# Nanobody replacements against a death-on-curing family toxin

The target is a type II toxin-antitoxin system death-on-curing family toxin from a Candidatus Aenigmatarchaeota archaeon.

Target sequence: MTSHLTFENILELNRVLINQFGDGPAEIKDIGTLEFIIDKASMAKDIYREAAILLYEINTKHPFWGGNKRTAFEAAKIFLRSNNIKIKIDYDEALKFINKMASGKITYQKTLEWIKEIVVK

Starting nanobody, numbered sequentially along the chain: EVQLVESGGGLVQAGESLRLSCAASGSILFIDEMGWYRQPPGKQREGVAAIDKFDPPKYAESVKGRFAISKANAKNTVYLQMNSLRPEDTAVYYCKVLLVGVDYWGQGTQVTVSS

The two are predicted to dock like this:
């Protein structure tokens, strides 16, 4: 049974990350966009696709005024961990990948491939 | 803000046991690691034990075999079982929580072990 992140989980995550790192205002910009992303993610075929949708869509659609990159990354991480999937991440490499994704240089399919690569079997 | 509530400290005789507990408020989903540190009188704070979801518990060498860290599965609560206590275990014990990459600390609970 898949444990899904709620709208409230992701809102609180953004607030926590803004408070920790100061990446802009801790405010949602577009409620409807975040609701759509969560709904789309919950209908994914599997856990890896769900994580990739959370990461890709938050990072590219920017439902928040600030902290979209960090929120997208941490949401995917928390989702995988909450479903008992251990990941191993080099944070410097992850940041580079996520920056490329936010600038439009990484596709959803490449994001899914990356998610599968960071999983520890 | 994350709130940490420690309990279980006190005064005991050498050789006795104590069990510390630490309850964290907030979402369990955001907590990466929980653990215990201690600060002996006049010394720097040092790590004692840590637990996370995937890896085996970690212990300071000075407490291995005597202390055991555990986590309540359905709660944001971590325990430190301290057996065979020695006077050198006397310290303020602090709970630490790693929440989305940032450390949060409890207020501390005094453990005093008399000879």
């Amino acid at each position: 049974m898949t444990s899904h992140l709620t709208f409230e989980n992701i809102l609180e995550l953004n607030r926590v990350l803004i408070n920790q790192f100061g990446d802009g205002p801790a405010e949602i910009k577009d409620i409807g966009t975040l609701e759509f992303i969560i709904d789309k993610a919950s209908m994914a075929k599997d856990i890896y696709r769900e994580a990739a949708i959370l990461l890709y869509e938050i990072n590219t659609k920017h439902p928040f005024w600030g902290g979209n990159k960090r929120t997208a990354f941490e949401a995917a991480k928390i989702f995988l961990r909450s479903n008992n999937i251990k990941i191993k991440i080099d944070y410097d490499e992850a940041l580079k990948f996520i920056n490329k994704m936010a600038s439009g240089k990484i596709t959803y399919q490449k994001t899914l491939e990356w998610i599968k690569e960071i999983v520890v079997k | 803000e994350v709130q940490l509530v420690e309990s279980g400290g006190g005064l005991v005789q050498a050789g006795e046991s104590l069990r510390l507990s630490c309850a964290a408020s907030g979402s369990i989903l955001f907590i990466d690691e929980m653990g215990w540190y201690r600060q002996p009188p006049g010394k720097q704070r040092e790590g004692v034990a840590a637990i996370d979801k995937f890896d085996p518990p970690k212990y300071a060498e000075s407490v291995k075999g005597r202390f055991a860290i555990s986590k309540a599965n359905a709660k944001n609560t971590v325990y430190l079982q301290m057996n065979s206590l020695r006077p050198e275990d006397t310290a303020v014990y602090y709970c630490k929580v790693l929440l989305v990459g940032v450390d949060y600390w409890g207020q501390g609970t005094q453990v005093t072990v008399s000879s």

All structures and outcomes here are computed predictions, with no laboratory measurement behind them.

## CDR1 and CDR3 on the helical face

The first design carries L29->W in CDR1, where the binder's leucine grazes target L5, N9, I78 and S82. The replacement is predicted to be strongly affinity-reducing. No reliable pose emerges, possibly because the indole is too large for this spot. The starting sequence remains the parent.

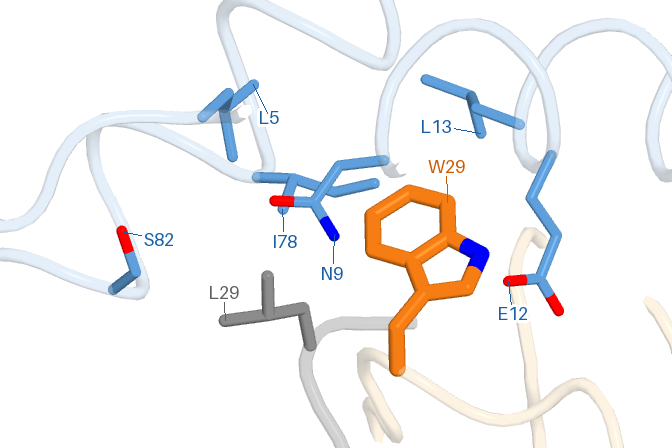
L29->W overlaid on the parent's pose near L5, N9, I78 and S82, with the old side chain gray, the new one orange and target residues blue. In every panel, a dashed line is a polar contact in that particular model; the text follows the consensus of the predictions, so the two can differ.

S27->P replaces a CDR1 serine in light contact with target E12. It pushes predicted binding upward and is carried forward. Proline touches E12 just as lightly, but binder L29 now packs against target I78, and the backbone hydrogen bond to target R81 passes from binder D32 to L29. Proline's constrained backbone may help seat the loop.

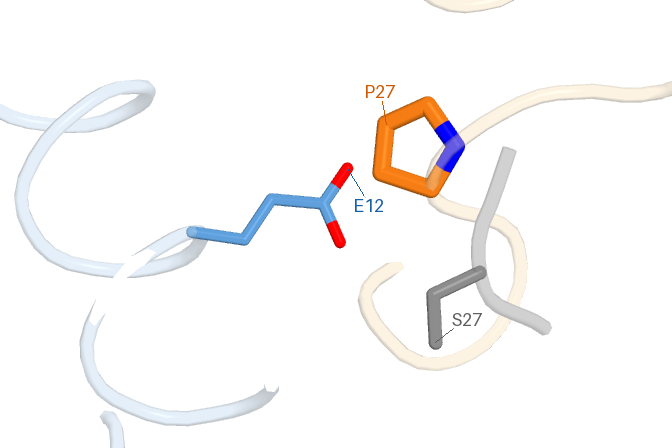
S27->P beside target E12.

In CDR3, V100->A shortens a side chain that rests on target L17 and E74. The result is a weaker predicted binder, and valine stays. Alanine only brushes target L13, L17, E74 and K77, and binder L99 loses its backbone hydrogen bond to target Q20. A methyl group is probably too small to cover this largely nonpolar patch.

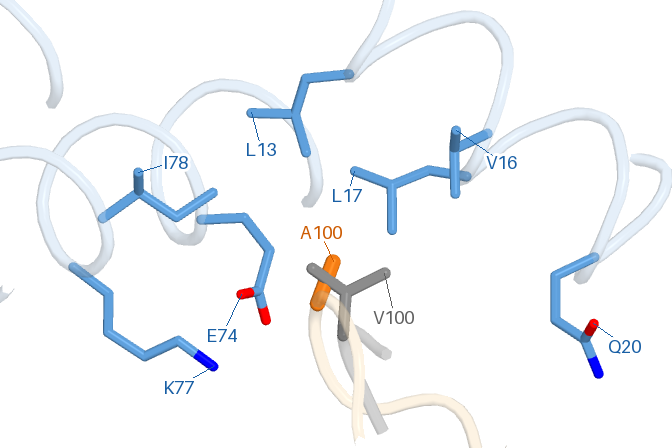
V100->A among target L13, L17, E74 and K77.

D32->E lengthens a CDR1 residue that forms salt bridges with target K77 and R81. Predicted binding improves, and this design becomes the parent. The glutamate gives up those bridges and lies near the like-charged target E74, while binder P27 settles more closely on target E12. These contacts do not readily explain the gain.

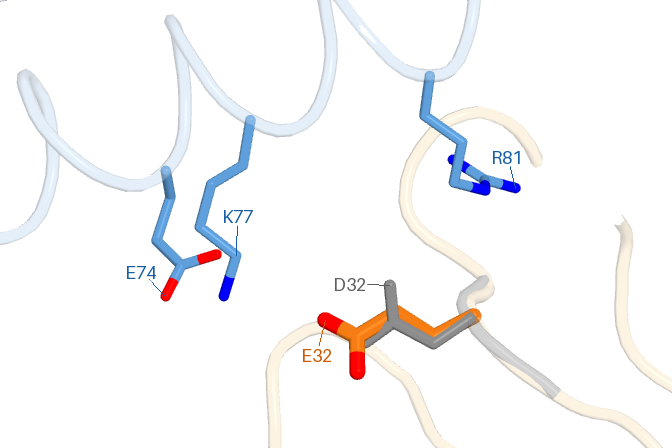
D32->E near target E74, K77 and R81.

The next design combines P27->S and V100->L, at residues that pack against target E12 and L17, respectively. The pair is predicted to enhance affinity, and both replacements are kept. The restored serine hydrogen-bonds to E12, and the leucine spans target L13, V16, L17 and E74. Fuller nonpolar coverage would fit the alanine result, though neither replacement can be credited alone.

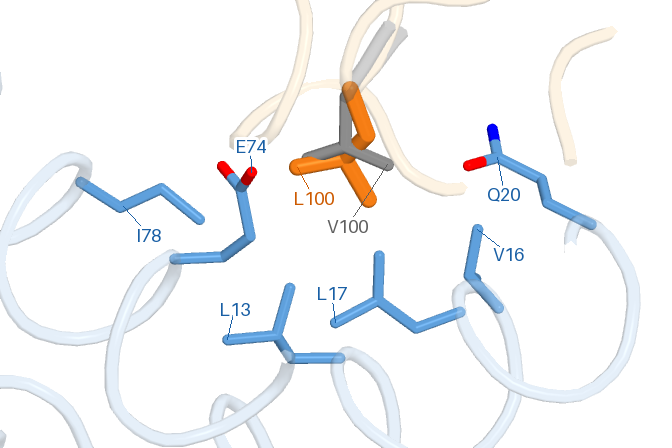
V100->L among target L13, V16, L17 and E74.

S27->K and V102->P alter the serine bonded to target E12 and a CDR3 valine lying against target Q20. Together they drive predicted binding sharply downward, and the parent is unchanged. The model finds no dependable pose. Lysine could in principle pair with E12, while proline may distort CDR3, but their effects cannot be separated.

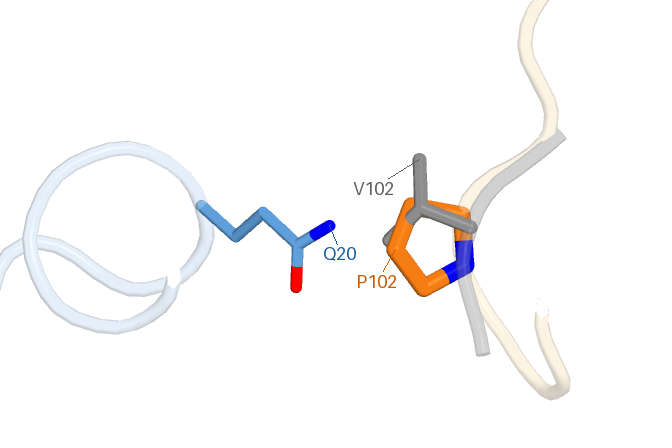
V102->P overlaid on the parent's pose beside target Q20.

L29->P and F30->M change adjacent CDR1 residues: the leucine packs on target N9 and I78, and the phenylalanine on target E12, L13, V16 and I78. With both swapped in, the design is expected to bind far more weakly and is dropped. Methionine keeps the ring's partners, whereas proline retains only I78. A strained loop or the loss of a flat aromatic surface could be responsible.

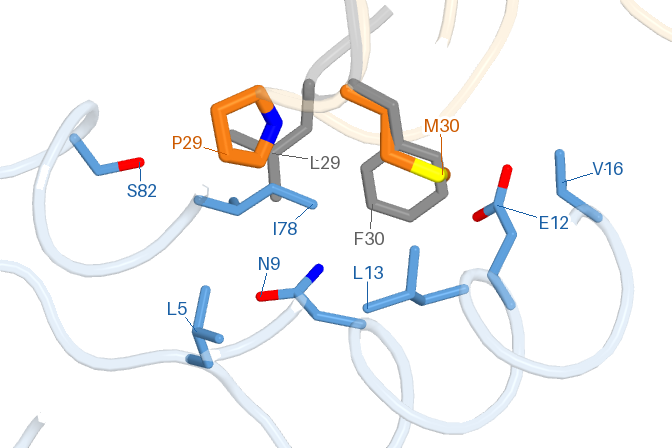
L29->P and F30->M near target N9, E12, L13, V16 and I78.

## CDR2 at the target loop

F54->W enlarges a binder ring that lies across target R81, N84, I85 and K86. Predicted binding worsens, so phenylalanine stays. Tryptophan reaches the same residues, but neighboring binder K53 loses its hydrogen bond to the R81 backbone. The extra bulk may nudge CDR2 out of position.

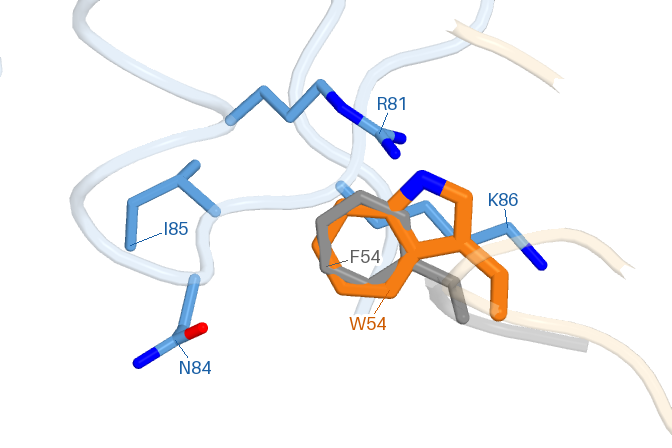
F54->W against target R81, N84, I85 and K86.

## Backbone bonds and packing along the helices

I31->T in CDR1 and L99->Y in CDR3 replace residues whose backbones hydrogen-bond to target R81 and Q20, respectively. The combination is predicted to reduce affinity greatly and is not retained. Threonine makes no stable target contact, and tyrosine only skims target L13, V16 and Q20. Both hydrogen bonds disappear, suggesting that one or both original side chains help position the backbone.

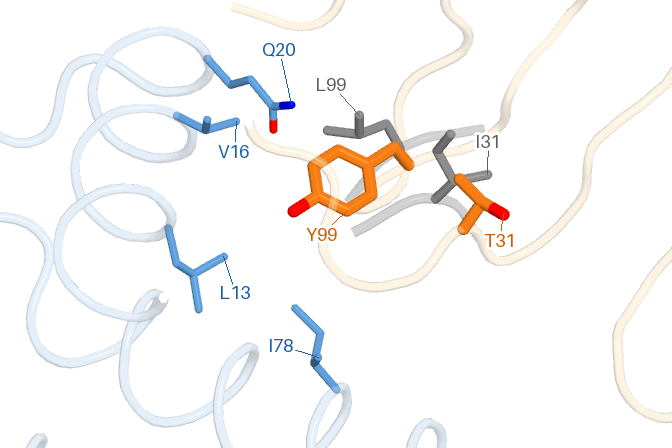
I31->T and L99->Y, with target L13, V16, Q20 and I78.

F30->W alone expands the binder ring seated on target E12, L13, V16 and I78. Predicted binding falls steeply, and the parent stands. Tryptophan no longer packs against V16, binder S27 loses its bond to E12, and binder L29 loses its packing on target N9. The larger ring appears to disturb the fit of CDR1.

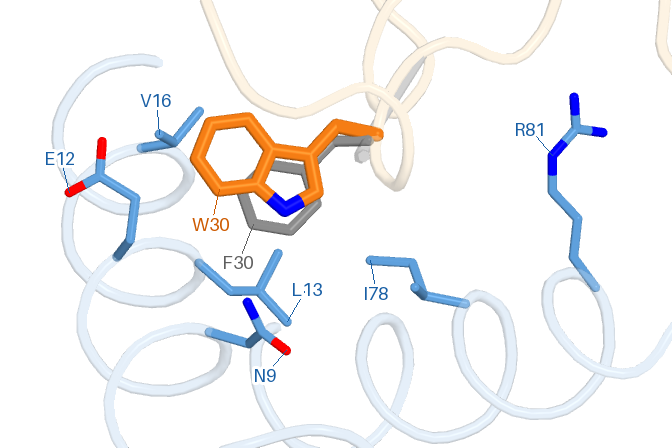
F30->W near target N9, E12, L13, V16 and I78.

L29->T puts a short, polar side chain where leucine packs against target N9 and I78. This yields a much weaker predicted binder, so leucine is retained. Threonine has no persistent contact, and gains elsewhere, including a salt bridge from binder E32 to target K77, do not compensate. Taken with the tryptophan result, this suggests a need for a medium-sized nonpolar residue.

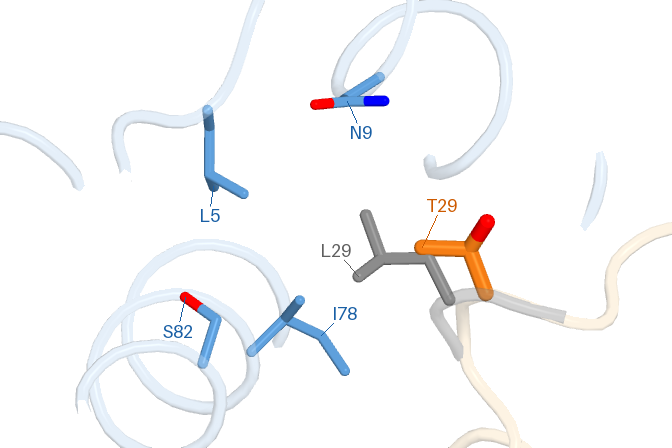
L29->T near target L5, N9, I78 and S82.

I31->Y, made alone, changes the isoleucine whose backbone bonds to target R81. Modelled binding worsens greatly, and the design is set aside. No convincing pose is found. Because the parent's contact is through the backbone, the isoleucine side chain may serve to support the shape of CDR1.

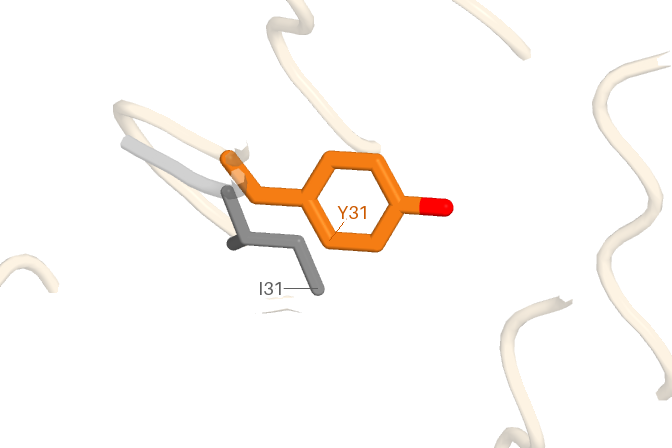
I31->Y, with no target residue near enough to be drawn.

## CDR2 and the start of CDR1

S27->E and F54->Q replace the serine bonded to target E12 and the ring covering target R81, N84, I85 and K86. The pair is predicted to be strongly affinity-reducing and is discarded. The complex has no trustworthy pose. Repulsion from E12 and lost aromatic packing are both plausible causes.

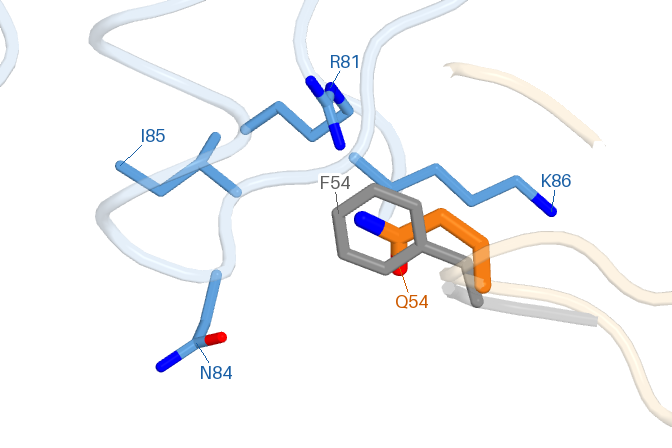
F54->Q overlaid on the parent's pose near target R81, N84, I85 and K86.

D55->N neutralizes the CDR2 aspartate that forms a salt bridge with target K86. It moves predicted binding downward, and aspartate stays. Asparagine still hydrogen-bonds to K86. Since the two side chains are similar in size, the missing charge is the likely cause.

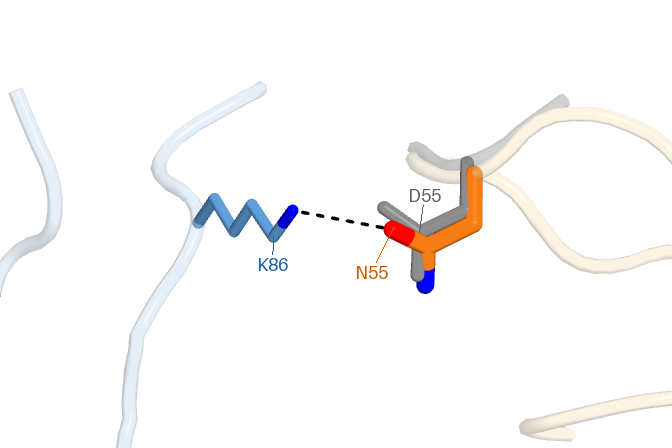
D55->N beside target K86.

K53->D reverses the charge of a CDR2 lysine that packs against target R81 and N84 and hydrogen-bonds to N84 and the R81 backbone. The design is predicted to bind much more weakly and is not adopted. Aspartate gains a salt bridge with R81 but loses the lysine's packing and hydrogen bonds, and binder S27 loses its bond to target E12. The charge pair apparently cannot make up for lysine's reach and hydrogen-bond donation.

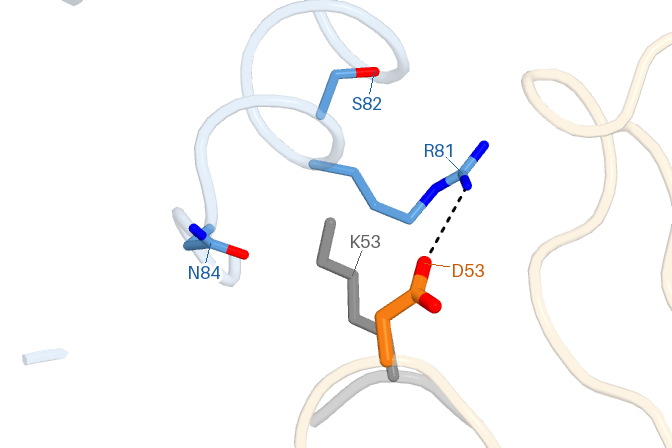
K53->D near target R81, S82 and N84.

G26->L and F54->Y change a CDR1 glycine that grazes target E12 and the CDR2 ring resting on target R81, N84, I85 and K86. Predicted binding worsens markedly, leaving the parent in place. No reliable pose is obtained. The loop may need glycine's flexibility, or the added hydroxyl may fit poorly, and this design cannot distinguish the two.

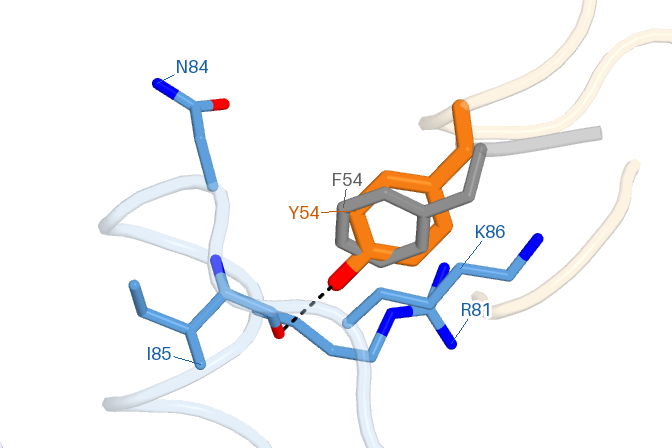
F54->Y near target R81, N84, I85 and K86.

## The resulting interface

The best design differs from the start by D32->E and V100->L, with position 27 back at serine. Its predicted binding is far better than that of the starting nanobody, and its interface is modelled with confidence.

Best design: EVQLVESGGGLVQAGESLRLSCAASGSILFIEEMGWYRQPPGKQREGVAAIDKFDPPKYAESVKGRFAISKANAKNTVYLQMNSLRPEDTAVYYCKVLLLGVDYWGQGTQVTVSS

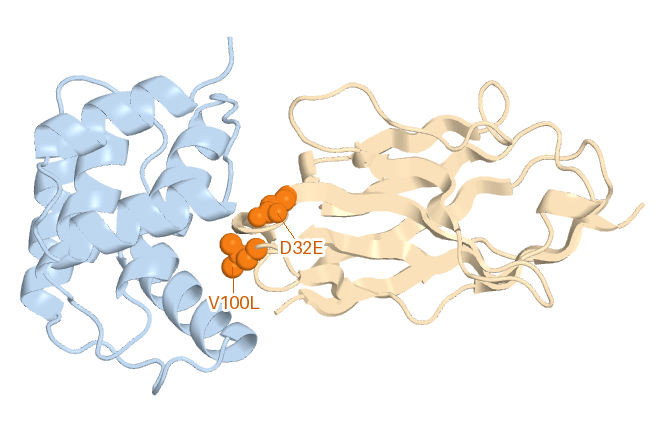
The whole final complex, with the target pale blue, the binder pale orange and side chains that differ from the start as orange spheres.

On the helical face formed by target L13, V16, L17 and I78, the predictions favor closely fitted nonpolar side chains: leucine at binder position 29, phenylalanine at 30 and, probably, leucine at 100. Around these, binder S27 bonds to target E12, the I31 backbone to target R81, and the L99 backbone and Y104 to target Q20, against which binder V102 packs. Glutamate is favored over aspartate at 32, for reasons the contacts leave open.

Along target R81 and N84 to K86, the predictions favor a long hydrogen-bond donor at binder position 53, phenylalanine at 54 and a negative charge at 55. They disfavor tryptophan at 29, 30 or 54, threonine at 29, tyrosine at 31, alanine at 100, and reversing the charge at 53 or removing it at 55. Overall, they reward snug packing and preserved hydrogen bonds more consistently than added bulk or new salt bridges.